How does a protein grip a surface made largely of greasy side chains and exposed backbone? The site on this target, cystatin-9-like from Lagomorpha (the sequence may be one domain of it), presents aromatic and aliphatic residues, many on loops, with a few charges among them. A binder must cover the nonpolar groups without leaving polar ones stranded. Here the binder is a helical miniprotein of 77 residues.

Target sequence: MSWRPGSWALPWALLPLLSFQFLSIHTWCSEEEREILSIQSKYPLFSAAVGFALEVFNQQMQDEYAYGLERTLQFWKEEKIFPTVFSMELRLHRTLCKKTEKDIENCPFQESPELSRTFKCFFTVNTPPWSLEFQLEKKICEEEFL

Starting binder: MSVDDLTSEEVILLLLYMRANLPKDDFEELMSEIRSFHEANKSDEDGEKLLKFIKKKIKKLYKKYKKIIEKFFIMLQ

All structures are predicted, and every change in binding is a computer model's assessment of an interface, with nothing measured. Each mutant is made from the best design so far and compared with it.

What happens with G47N? Gly47, in the binder's third helix, only grazes the target's Ile81 and Phe82. Predicted affinity is essentially unchanged, and the substitution is set aside. Asn47 rests against Phe82 and hydrogen-bonds to its backbone, while binder Ser8 gains a bond to the Ile81 backbone. Binder Asp46, however, loses its backbone bonds to both target residues, so gains and losses may cancel.

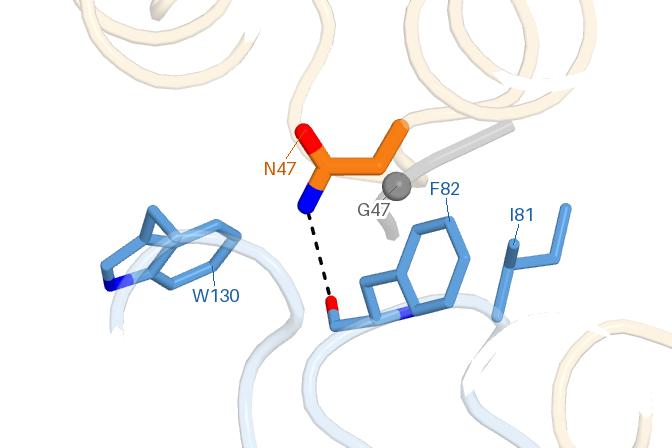
G47N beside target Ile81 and Phe82, with the old side chain gray, the new one orange and target residues blue. The close-ups each come from a single predicted structure, whose polar contacts are dashed; a bond that most other predictions lack is treated as absent in the text.

How does reversing a charge with E9R play out? Glu9, in the binder's first helix, lies against target Tyr43, Pro44, Leu45, Lys77 and Phe86. The mutant is predicted to bind far more weakly and is dropped. Arg9 keeps most of these neighbors, trading Pro44 for Thr84, but brings a positive charge close to Lys77. Repulsion is the likely cost.

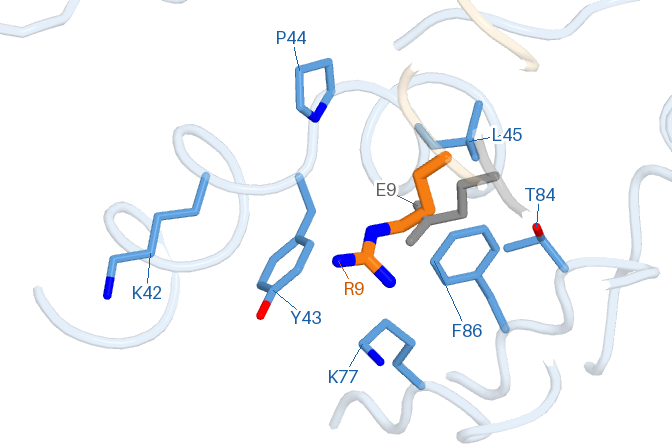
E9R among target Tyr43, Pro44, Leu45, Lys77, Thr84 and Phe86.

What does an aromatic ring do in L16Y? Leu16, farther along the first helix, touches only the target's Leu132. Predicted affinity increases, and this becomes the best design so far. Tyr16 keeps that contact and hydrogen-bonds to target Thr127 and the backbone of Leu132 and Glu133. Binder Arg19 also gains a bond to the Leu132 backbone. The larger side chain probably fills space that leucine leaves open.

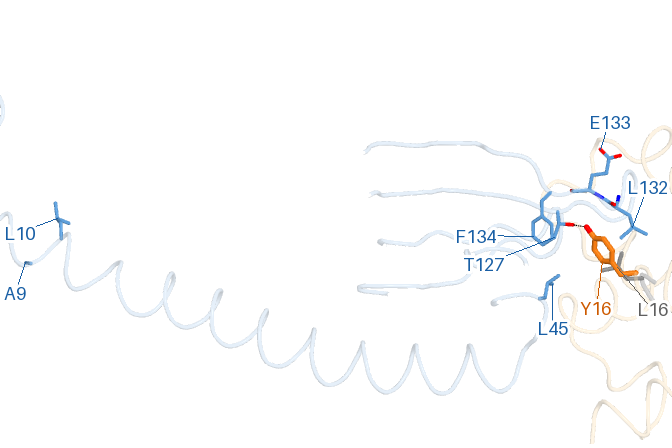
L16Y with target Leu45, Thr127, Leu132, Glu133 and Phe134.

With Tyr16 in place, what does G47N do? The binder's Gly47 still has only a glancing contact with target Ile81 and Phe82. This time the calculation favors the substitution, and it is kept. Asn47 again bonds to the Phe82 backbone as Asp46 loses its bonds. Elsewhere, binder Glu9 leaves target Lys77, gains contacts with Tyr43 and Leu45, and hydrogen-bonds to the Leu45 backbone. A subtly different seating may explain why the same substitution fares differently in this background.

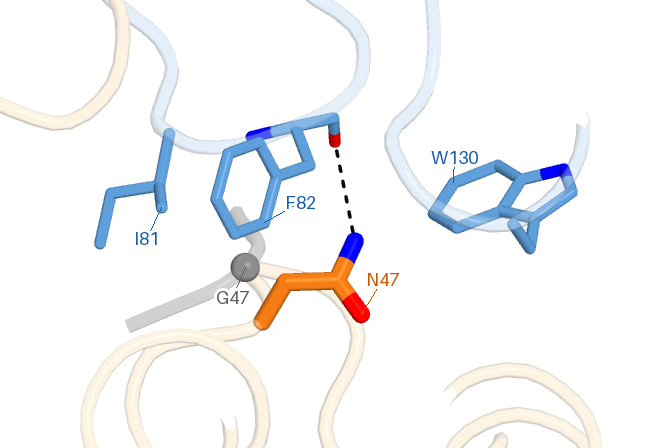
G47N near target Ile81, Phe82 and Trp130.

What follows from removing a charge with E10Q? The binder's Glu10 just brushes target Pro44. The calculation finds little difference, so Glu10 stays. Gln10 has no lasting contact with the target, suggesting that this charge contributes little.

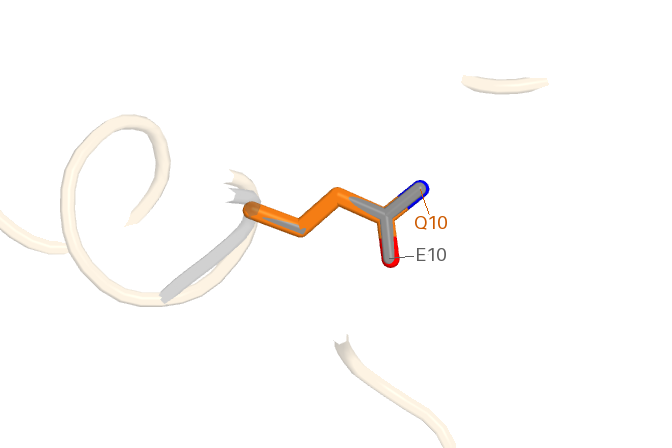
E10Q, with the old binder overlaid on the new pose and no target residue near enough to draw.

How does the smaller, more polar side chain of I12T fare? Ile12, in the binder's first helix, sits against target Leu45, Phe82 and Pro129. The mutant is expected to bind about as well and is not adopted. Thr12 retains only Leu45, and a few contacts elsewhere disappear. Isoleucine's broader reach apparently counts for less than it seems to.

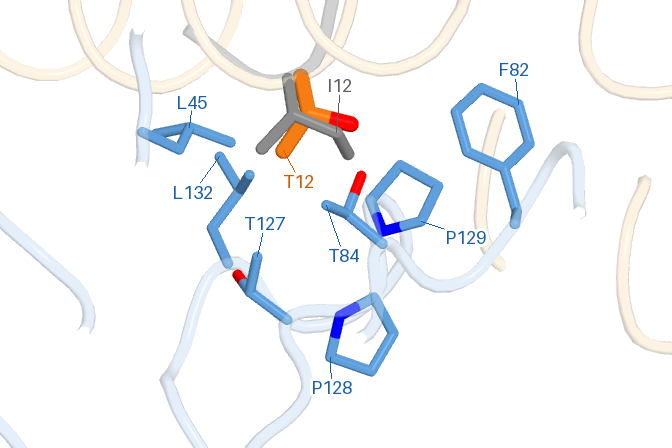
I12T with target Leu45, Phe82 and Pro129.

What about H38I, in the binder's second helix? His38 lies against the target's Trp130. The calculation strongly disfavors this mutant, which is discarded. Ile38 still touches Trp130, and although binder Ile34 loses target Pro129, that also happens harmlessly with I12T. The contacts do not explain so large a drop. Perhaps histidine's flat, polar ring suits the indole better than a branched aliphatic group does.

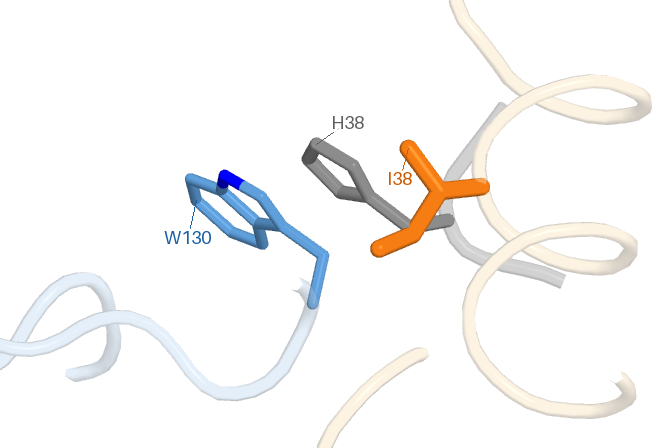
H38I next to target Trp130.

What does added bulk do in L50W? Leu50, in the binder's third helix, contacts target Phe82 and Trp130. Predicted affinity decreases sharply, and leucine remains. Trp50 touches both residues and adds Pro129, but binder Ser8 loses its contact and hydrogen bond with target Ile81, and Glu9 loses Tyr43. The large ring plausibly wedges the binder out of position, so a local gain costs contacts elsewhere.

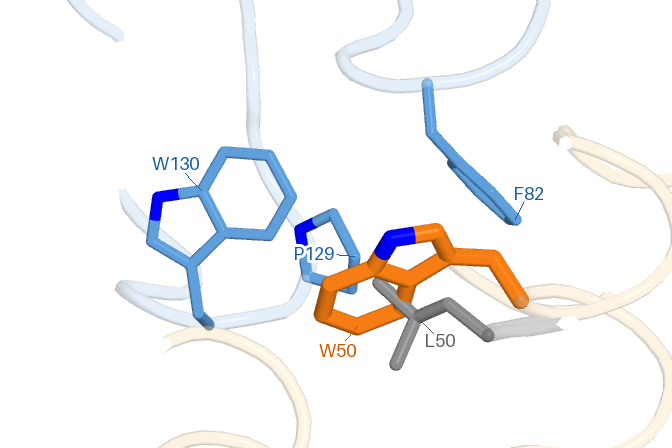
L50W with target Phe82, Pro129 and Trp130.

How does the pair L15I/D46A behave? Binder Leu15 rests on target Pro129 and Leu132, while binder Asp46 now only skims Ile81 and Phe82. The mutant is expected to be a weaker binder, and neither substitution is kept. Ile15 holds Leu132 but loses Pro129, and Ala46 makes no persistent contact. Poorer packing at position 15 or loss of the aspartate near the start of the third helix could be responsible, but the pair cannot tell us which.

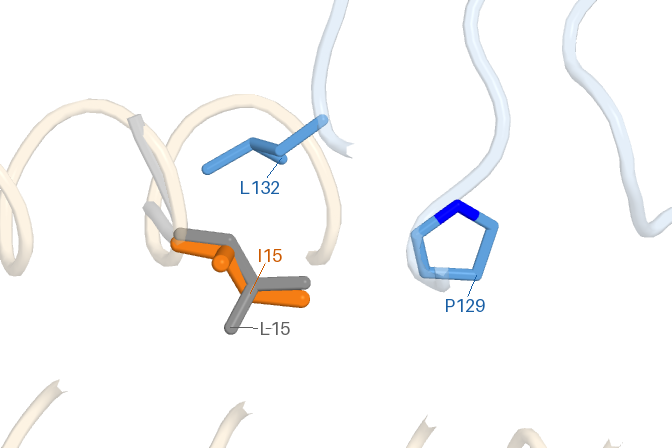
The L15I substitution with target Pro129 and Leu132.

What comes of shrinking two neighbors with I12T/L13A? The binder's Ile12 touches target Leu45, Phe82 and Pro129, and its Leu13 touches Leu45. This mutant is predicted to bind more tightly, and both substitutions are carried forward. Thr12 again keeps only Leu45, while Ala13 meets both Pro44 and Leu45. Binder Glu9 gains target Lys77 and Thr84, and Glu10 settles against Pro44. Less bulk may let the first helix sit closer. Since I12T alone makes little difference, the gain points to L13A or the combination, though L13A is not tested separately.

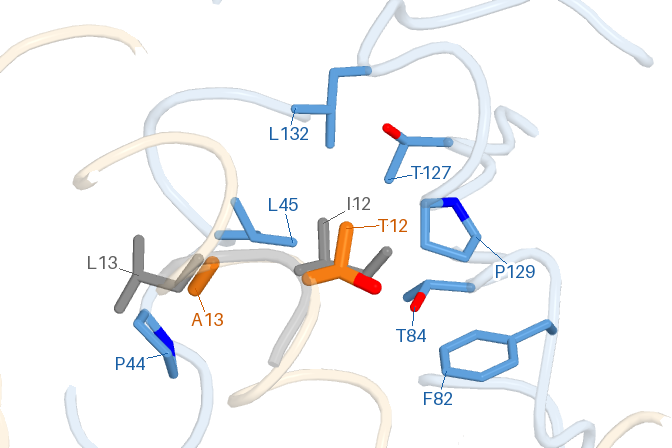
I12T/L13A with target Pro44, Leu45, Phe82 and Pro129.

What does a change of shape do in L50I? The binder's Leu50 still touches target Phe82 and Trp130. Predicted affinity holds steady, and leucine is retained. Ile50 keeps Phe82 but loses Trp130. Set beside L50W, this suggests that modest size matters more here than reaching every neighbor.

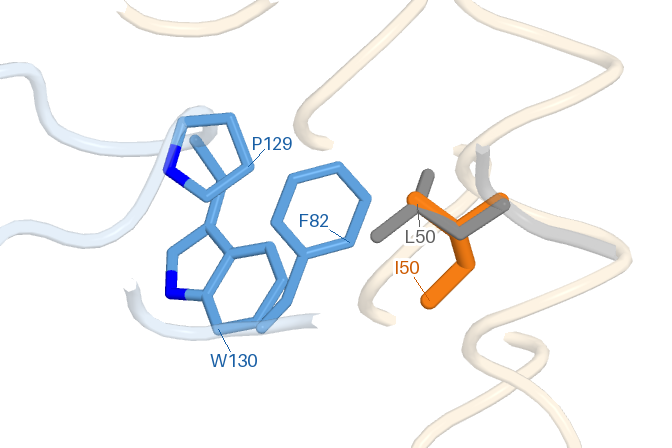
L50I among target Phe82, Pro129 and Trp130.

How does the binder's fourth helix respond to L76T? Leu76 leans on target Pro44. The calculation has no clear preference, so the best design so far stands. Thr76 also touches Pro44, which suggests that this contact needs no large hydrophobic group.

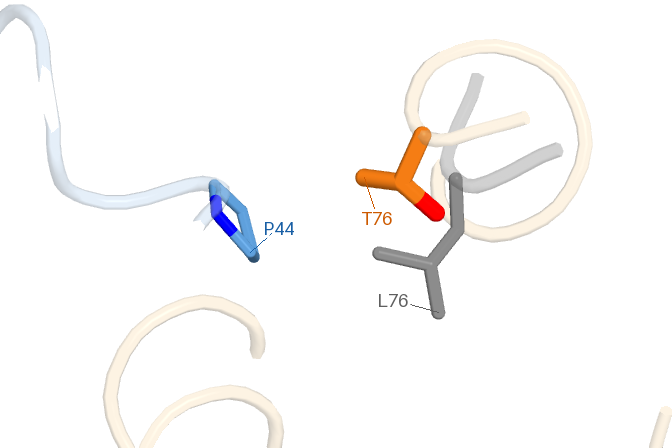
L76T beside target Pro44.

What does the charge reversal E48K bring? Glu48, in the binder's third helix, lies against target Ile81. The mutant is predicted to bind much as before and is left aside. Lys48 makes the same contact, probably through the hydrocarbon stem that both residues have. Unlike position 9, this one contacts no charged target residue.

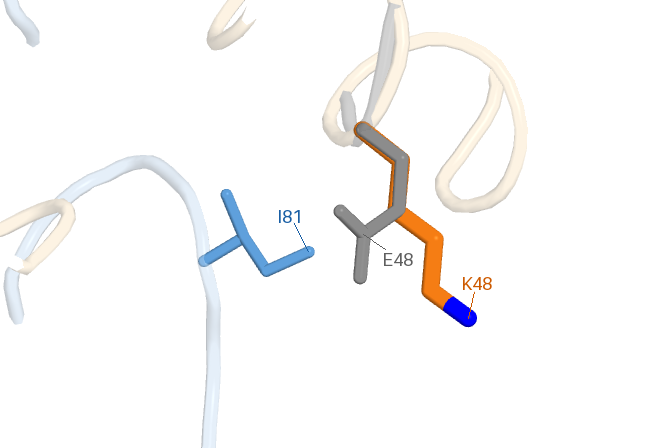
E48K beside target Ile81.

What happens when M31Q puts an amide in the second helix? Binder Met31 contacts target Trp130 and Leu132. Expected binding is about the same, and methionine stays. Gln31 keeps Leu132 and exchanges packing against Trp130 for hydrogen bonds to the backbone of Pro129 and Trp130. The bonds may only repay the lost packing and the cost of stripping water from the amide.

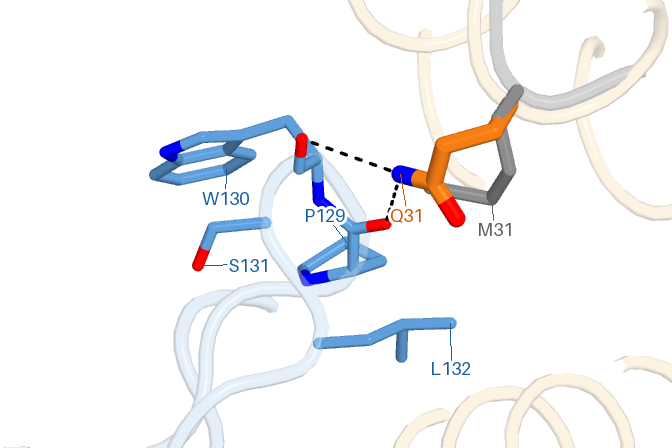
M31Q with target Pro129, Trp130, Ser131 and Leu132.

How does a positive charge fare in E10R? The binder's Glu10 now rests on target Pro44. Predicted affinity hardly moves, so the substitution is not taken up. Arg10 keeps Pro44 and hydrogen-bonds to the backbone of target Lys42. At the interface's edge, water probably competes well for such a bond, which would fit the similar indifference to glutamine.

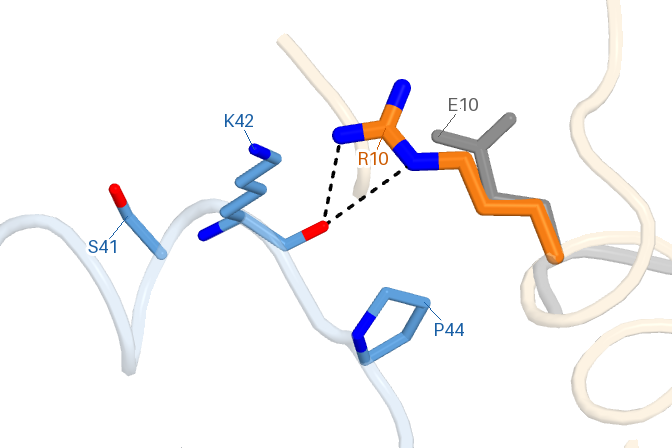
E10R near target Ser41, Lys42 and Pro44.

What does deleting a hydroxyl with Y16F reveal? Binder Tyr16 touches target Leu45, Leu132 and Phe134 and hydrogen-bonds to Thr127 and the Glu133 backbone. The calculation rates the two designs about equally, and tyrosine is kept. Phe16 loses both bonds but lies against Leu45, Thr127, Leu132 and Phe134. The earlier gain over leucine therefore seems to come mainly from the ring.

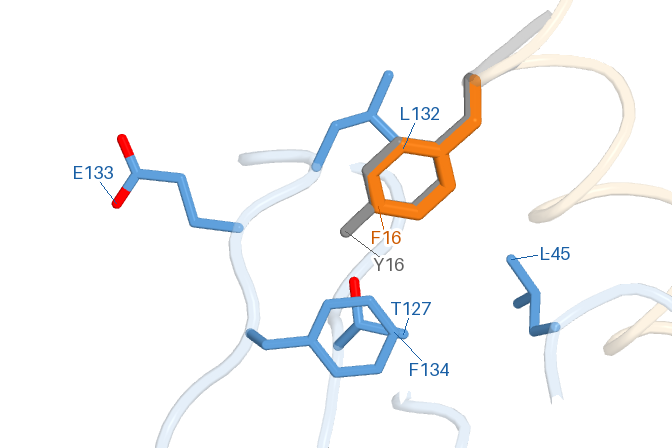
Y16F with target Leu45, Thr127, Leu132, Glu133 and Phe134.

What about K42Q? The binder's own Lys42 sits in a loop, with no sustained target contact. Predicted binding stays level, and lysine remains. Gln42 is equally detached, so the target probably senses little of the change.

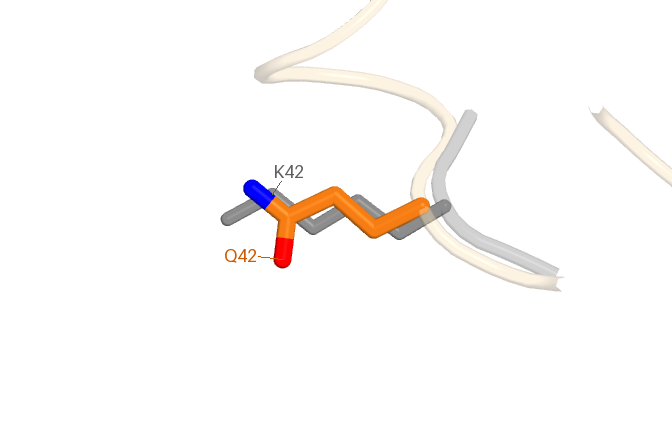
K42Q, with no target residue close enough to show.

How does an acid behave in L51D? Leu51, in the binder's third helix, lies against target Ile81 and Phe82. The mutant is expected to be a comparable binder and is not carried forward. Asp51 touches both residues, while binder Val11 gains Phe82 and Asn47 loses Ile81. The contacts leave this tolerance unexplained, though the charge may remain partly exposed to water.

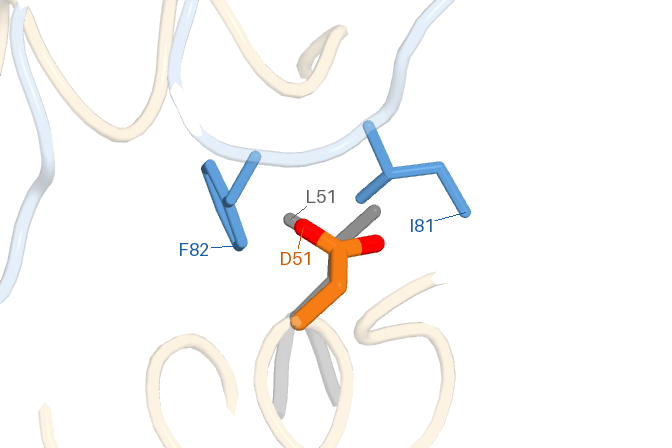
L51D with target Ile81 and Phe82.

The best design overall carries I12T/L13A/L16Y/G47N. It is predicted to bind far more tightly than the starting binder, and its interface is modelled with confidence.

Final binder: MSVDDLTSEEVTALLYYMRANLPKDDFEELMSEIRSFHEANKSDEDNEKLLKFIKKKIKKLYKKYKKIIEKFFIMLQ

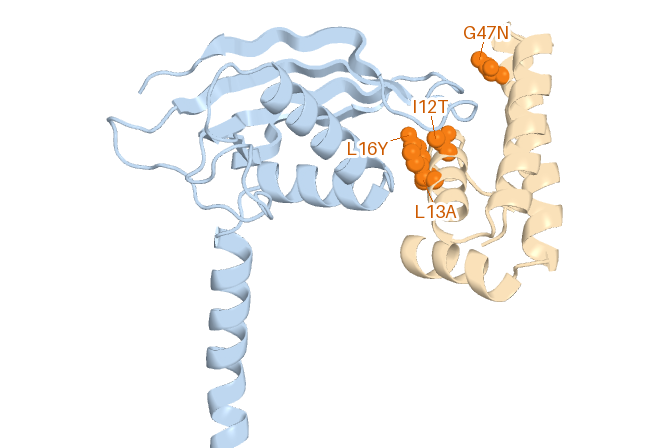
The final complex, with the target pale blue, the binder pale orange and side chains that differ from the start as orange spheres.

What does this target want from a binder? The predictions favor an aromatic ring at binder position 16, against target Leu45, Leu132 and Phe134, with the hydroxyl optional. They favor small residues at 12 and 13 together, beside target Pro44 and Leu45, and glutamate over arginine at 9, near target Lys77. Around the target's Ile81 and Phe82, they favor a backbone-bonding asparagine at binder position 47, at least once Tyr16 is present, and a medium aliphatic side chain at 50. Against target Trp130, they prefer histidine to isoleucine at binder position 38.

The calculation argues against a positive charge at binder position 9, tryptophan at 50, isoleucine at 38 and the pair L15I/D46A. Binder positions 10, 31, 42, 48, 51 and 76 accept the substitutions tried, with little predicted effect. Across this site, the predictions appear to reward side chains that fit their space more reliably than they reward extra hydrogen bonds.